Engineer: The target is a bacterial gamma-butyrobetaine hydroxylase-like N-terminal domain-containing protein: MEKHIPVEINHVKAQRLVRITWDDGHVGDYPLEHLRGYCPCALCQGHDAALGTKFISVPGVGLQTIAPVGNYAVEFHWQDGHSTGIYSYDYLRSLCPCAACVSEQESE

The starting nanobody, numbered sequentially, is: QLQLVESGGGLVQAGGSMRLSCAASRNISKYYTGWHRQAPGKQRELVAKIFIDLIDYADSVKGRFTISRDNTKNTVYLQMNSLKVEDTAVYYCAARSLFRERTYWGQGTQVTVSS

In silico complex, binder last:
Amino acid sequence: MEKHIPVEINHVKAQRLVRITWDDGHVGDYPLEHLRGYCPCALCQGHDAALGTKFISVPGVGLQTIAPVGNYAVEFHWQDGHSTGIYSYDYLRSLCPCAACVSEQESE
Amino acid sequence: QLQLVESGGGLVQAGGSMRLSCAASRNISKYYTGWHRQAPGKQRELVAKIFIDLIDYADSVKGRFTISRDNTKNTVYLQMNSLKVEDTAVYYCAARSLFRERTYWGQGTQVTVSS
Repeated sequence: MEKHIPVEINHVKAQRLVRITWDDGHVGDYPLEHLRGYCPCALCQGHDAALGTKFISVPGVGLQTIAPVGNYAVEFHWQDGHSTGIYSYDYLRSLCPCAACVSEQESE
Repeated sequence: QLQLVESGGGLVQAGGSMRLSCAASRNISKYYTGWHRQAPGKQRELVAKIFIDLIDYADSVKGRFTISRDNTKNTVYLQMNSLKVEDTAVYYCAARSLFRERTYWGQGTQVTVSS
């Protein structure tokens, strides 16, 4: 089981993304709408659910802060007031939208 | 293709316990996995789901059912305790990758709870 730890998490404001550099050298650029849309909190995901994380479109969302949660996760404080999602590092790695990471999930 | 095979169903008395297993044909560490059930005449409903540290349950089973996953065996489990007649259904294992809408389903296993 491969665990990956971020060595750097930066809000790149001009590009409206969060850049995560991982301990294996991988770099992931996460658009703000991507992170907000895959928020794992109970409010965003609801009680009725299809299997999986429901994507919620919040166009133009802004990010206020990124706060650590223990040594295993972060939370994002969004300008719309939402801050209840806890994104574990494993979850963030699974969400990486780069082509290599997306193709690894396509093994059919 | 991802293949899912359920096992462990059968007949059990109310108040009893049963454990379902779902063996996947390949690594499922990057899949949402879970259990759904369908009682006669009813719509299929989500029972429990698990992805990494994200676990959720239908309200009707909270406190009685536990989902778990062993990634080294590519197997998803559902431990069902304090079973009720209302839990009688065909139980289906399901898996879905994060970015794809396609859900893979097992063939289902019957669970019958008698009074």

Analyst: All structures and binding effects here are computed, with none measured experimentally.

Engineer: The first round gives the binder histidine in place of Tyr32, arginine in place of Ser97 and tyrosine in place of Phe99. Does it bind more poorly, as my colleague thinks?

Analyst: No, it is predicted to bind more strongly and becomes the reference for further swaps. In CDR3, Tyr99 adds hydrogen bonds to target His34 and the Leu95 backbone, while the longer Arg97 rests against target Gln105. In CDR1, His32 adds a bond to target Thr53's backbone. No swap earns credit alone.

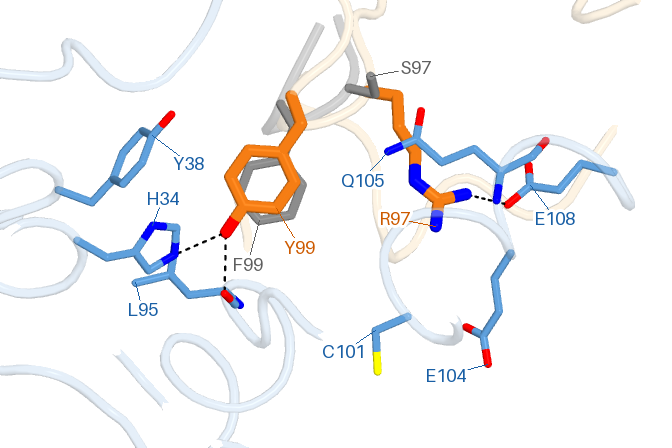
Tyrosine in place of Phe99 and arginine in place of Ser97 (old gray, new orange), with target His34, Leu95 and Gln105 (blue). In every panel, a dashed line is a polar contact in that particular model; only those that persist from model to model count as bonds in the text.

Engineer: Categorise arginine in place of Tyr31, isoleucine in place of Arg97 and serine in place of Tyr99: affinity-enhancing, reducing or neutral?

Analyst: Strongly affinity-reducing, by prediction, with no reliable bound arrangement. Serine probably cannot cover target His34, Tyr38, Leu95 and Val102 as the ring does.

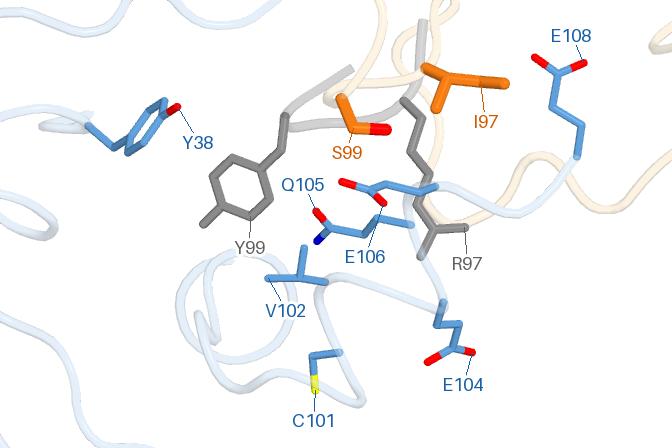
Serine in place of Tyr99 and isoleucine in place of Arg97, with target Tyr38 and Gln105.

Engineer: Rate tyrosine in place of Phe51, glycine in place of Tyr57 and phenylalanine in place of Tyr99.

Analyst: Neutral, as modelled, so the reference stays. In CDR2, Tyr51 gains a hydrogen bond to target Ser94, and position 57 has little contact to lose. Phe99 keeps the packing but forfeits the hydroxyl's bonds, so the effects may cancel.

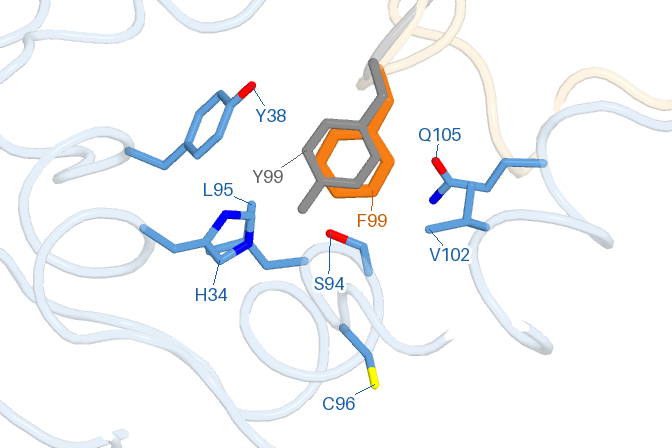
Phenylalanine in place of Tyr99, with target His34 and Leu95.

Engineer: Are methionine in place of Ile52, glutamate in place of Asp53 and arginine in place of Tyr57 an upgrade or a downgrade?

Analyst: A large predicted downgrade, leaving the binder's placement uncertain. In the reference, Ile52 meets target Asp90 and Asp53 hydrogen-bonds to target Ser88. Longer side chains may fit poorly there.

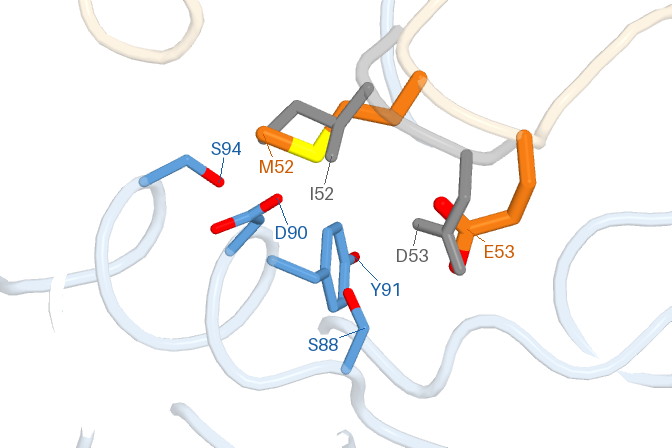
Methionine in place of Ile52 and glutamate in place of Asp53, with target Ser88 and Asp90.

Engineer: I'm curious whether tyrosine in place of Lys49, valine in place of Asp53 and serine in place of Arg97 hold the target more firmly.

Analyst: No, far less firmly in the prediction, and no dependable complex emerges. Losing Lys49's hydrogen bonds to the target backbone at Ala50 and Gly52 may matter, though valine also cannot bond to target Ser88.

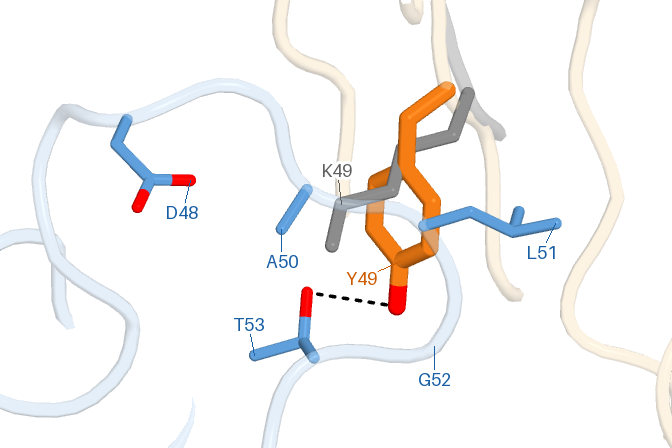
Tyrosine in place of Lys49, with target Ala50 and Gly52.

Engineer: My colleague expects poorer binding from leucine in place of Lys49, glutamate in place of Leu54 and leucine in place of Ala94. Is that so?

Analyst: Yes, computed binding is much poorer, without a trustworthy fit. Leucine lacks Lys49's bonding amine, and glutamate would put a charge where Leu54 lies against target Pro40 and Tyr91. Either could hurt.

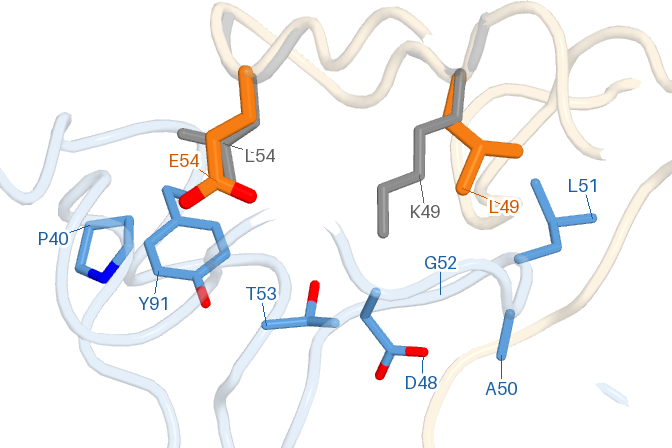
Glutamate in place of Leu54 and leucine in place of Lys49, overlaid on the earlier pose, with target Pro40, Ala50 and Tyr91.

Engineer: Categorise phenylalanine in place of Arg96 and tryptophan in place of Leu98.

Analyst: Predicted to be sharply affinity-reducing, with the interface unresolved. Arg96 both touches target Leu51 and hydrogen-bonds to its backbone, which a phenyl ring cannot do. Tryptophan may also be too bulky beside target Leu95.

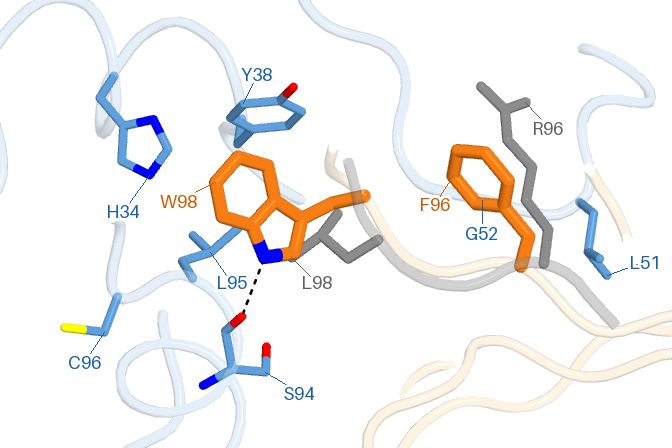
Tryptophan in place of Leu98 and phenylalanine in place of Arg96, with target Leu51 and Leu95.

Engineer: Rate methionine in place of Tyr31 and isoleucine in place of Phe51.

Analyst: Very harmful, the prediction suggests, and no convincing pose remains. Tyr31 has no steady target contact here, so suspicion falls on losing Phe51's ring against target Tyr91 and Ser94.

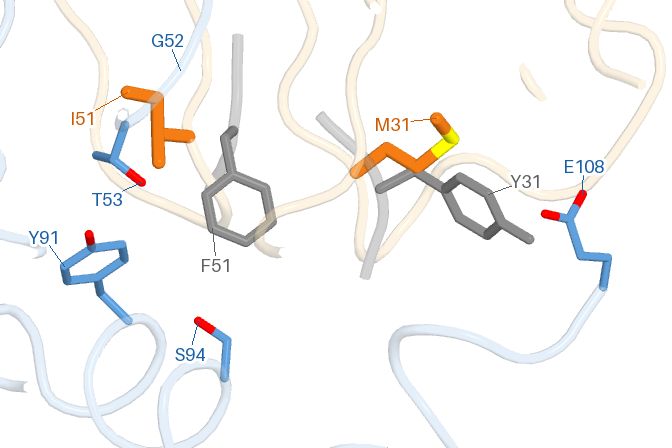
Isoleucine in place of Phe51 and methionine in place of Tyr31, with target Tyr91 and Ser94.

Engineer: This round has glutamate in place of Asn27, histidine in place of Leu98 and glutamine in place of Arg100. Upgrade or downgrade?

Analyst: A predicted upgrade, and the new reference. His98 retains contact with target Leu95 and reaches target Tyr38, while binder positions 98 and 99 gain backbone hydrogen bonds to target Gln105. Gln100 bonds to that residue's backbone, giving up arginine's bond to target Val102. Glu27 makes no lasting contact, so the CDR3 swaps seem the likelier cause.

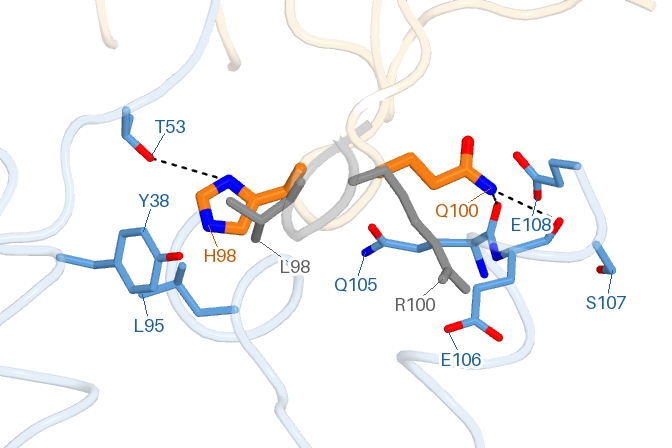
Histidine in place of Leu98 and glutamine in place of Arg100, with target Tyr38, Leu95 and Gln105.

Engineer: Do glutamate in place of Ser29 and histidine in place of Ile52 leave the target more firmly bound?

Analyst: Yes, more firmly as modelled, and this becomes the reference. Previously unengaged, position 29 forms a salt bridge with target Lys3, despite the like charge of target Asp90 nearby. His52 keeps isoleucine's packing against target Asp90 and Tyr91, adding hydrogen bonds to target Ser94 and the Asp90 backbone. A polar ring plausibly suits this partly polar helix.

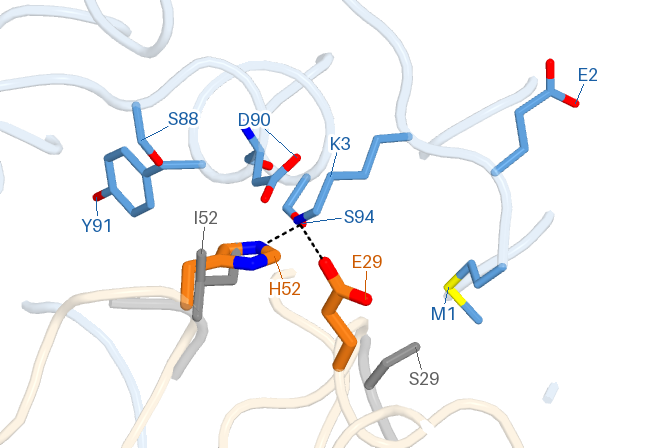
Histidine in place of Ile52 and glutamate in place of Ser29, with target Lys3, Asp90 and Ser94.

Engineer: Do histidine in place of Arg97, tryptophan in place of Tyr99 and methionine in place of Tyr104 weaken binding, as my colleague thinks?

Analyst: Yes, predicted binding is far weaker. Arg97's salt bridges to target Glu104 and Glu108 disappear, as does Tyr104's hydrogen bond to the target's Glu108 backbone. Trp99 still lies against target His34 but no longer bonds to it.

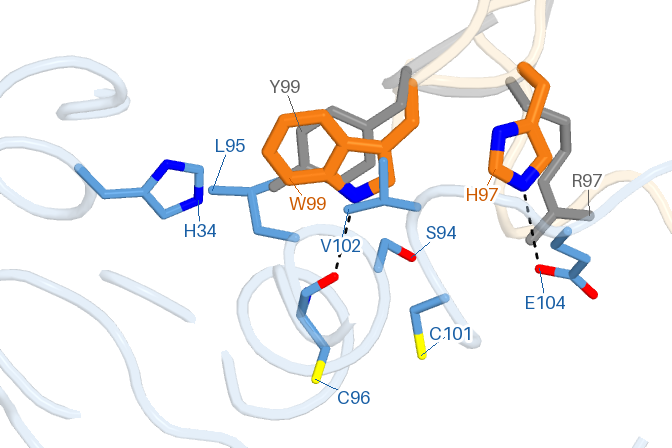
Tryptophan in place of Tyr99 and histidine in place of Arg97, with target His34 and Glu104.

Engineer: Categorise tyrosine in place of Arg26, arginine in place of Ala94 and tyrosine in place of Arg96.

Analyst: Heavily affinity-reducing, as computed, with no settled binding geometry. The swaps remove Arg26's salt bridge to target Glu108 and Arg96's hold on target Leu51. Arginine at 94 might also crowd that target loop.

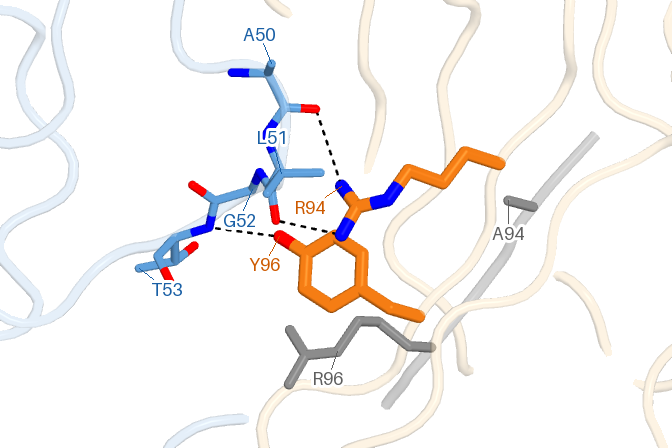
Tyrosine in place of Arg96 and arginine in place of Ala94, with target Leu51.

Engineer: Rate isoleucine in place of Thr33, serine in place of Arg97 and aspartate in place of Tyr104.

Analyst: Expected to be very harmful. Position 33 only grazes target Leu51 either way, but Ser97 loses both salt bridges and Asp104 loses the bond to target Glu108. A more negative CDR3 probably suits this acidic stretch poorly.

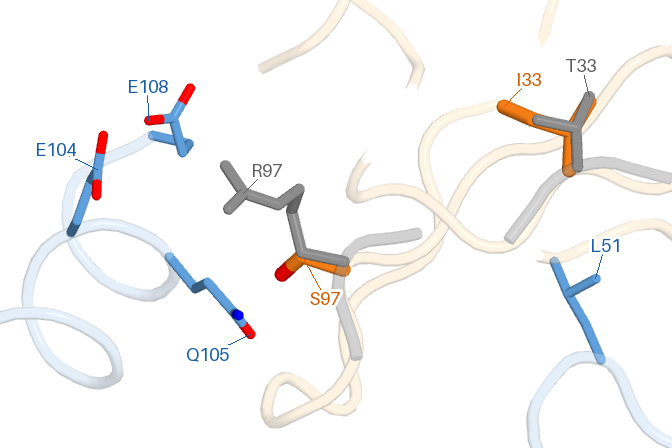
Serine in place of Arg97 and isoleucine in place of Thr33, with target Leu51, Glu104 and Glu108.

Engineer: Upgrade or downgrade: threonine in place of Asp56 and lysine in place of His98?

Analyst: A steep predicted downgrade. Lys98 keeps target Tyr38 but loses target Leu95 and Gln105, perhaps because a charged chain sits badly on that largely hydrophobic patch. Position 56 stays marginal, though nearby His52 loses contact with target Tyr91.

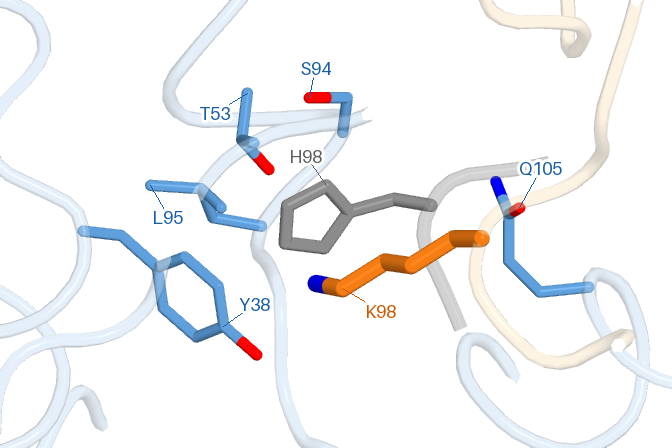
Lysine in place of His98, with target Tyr38, Leu95 and Gln105.

Engineer: I wonder whether tyrosine in place of His32, leucine in place of His98 and arginine in place of Gln100 give a firmer hold.

Analyst: No, a looser one is predicted. Tyr32 gains a hydrogen bond to target Thr53, but positions 98 and 100 lose theirs to target Gln105 and Glu108, as does binder Tyr104 to Glu108. Those losses apparently dominate.

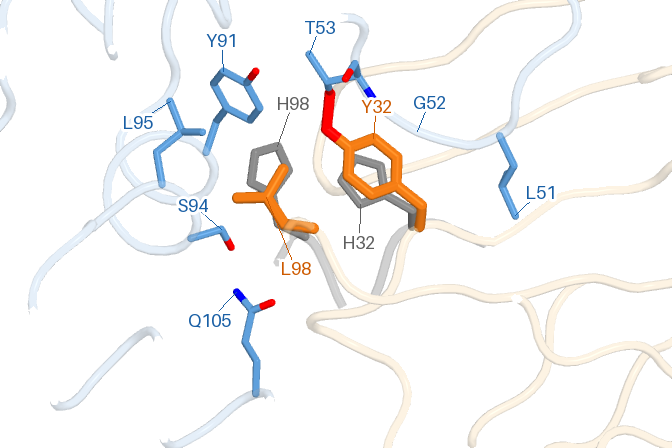
Tyrosine in place of His32 and leucine in place of His98, with target Thr53, Leu95 and Gln105.

Engineer: My colleague thinks valine in place of His52 and serine in place of His98 give poorer binding. Do they?

Analyst: Yes, far poorer by prediction, with no credible docking. Valine's side chain cannot hydrogen-bond to target Asp90 or Ser94, and serine is probably too small to span target Tyr38 and Leu95.

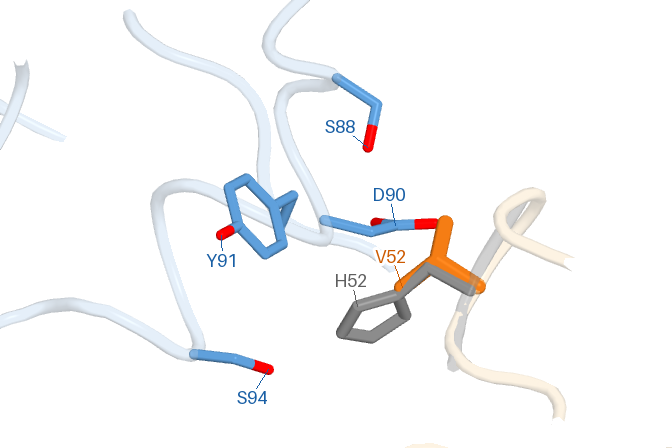
Valine in place of His52, overlaid on the earlier pose, with target Asp90 and Ser94.

Engineer: Which design is best overall?

Analyst: The round ten design, carrying the swaps of rounds one, nine and ten, is predicted to bind far better than the start: QLQLVESGGGLVQAGGSMRLSCAASREIEKYHTGWHRQAPGKQRELVAKIFHDLIDYADSVKGRFTISRDNTKNTVYLQMNSLKVEDTAVYYCAARRHYQERTYWGQGTQVTVSS

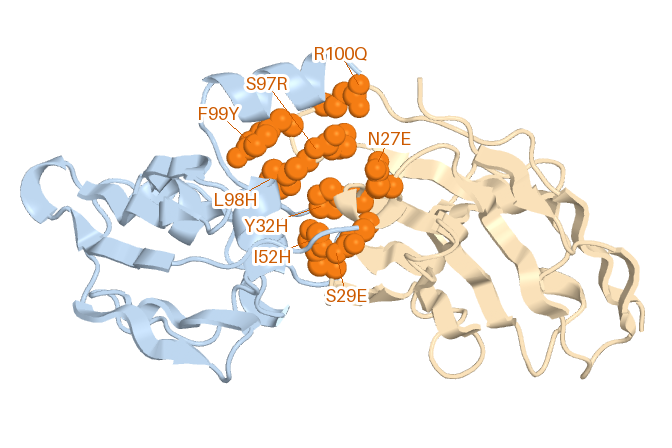
The final complex, with the target pale blue, the binder pale orange and changed side chains as orange spheres.

Engineer: What does this target want from a binder?

Analyst: The predictions favor Arg97 facing target Glu104 and Glu108, with Arg26, Gln100 and Tyr104 also engaging that acidic end. They favor His98 and tyrosine or phenylalanine at 99 around target Leu95. The target's Asp90 to Ser94 helix suits an aromatic at 51, a hydrogen-bonding His52 and hydrophobic Leu54. Lys49 and Arg96 donate hydrogen bonds to the target's Asp48 to Gly52 backbone, and Glu29 pairs with target Lys3.

Because the swaps come in groups, these preferences are inferences. The predictions disfavor removing the positive side chains at 49, 96 and 97, replacing the rings at 51, 52, 98 and 99 with smaller groups, and putting lysine at 98 or tryptophan at 98 or 99.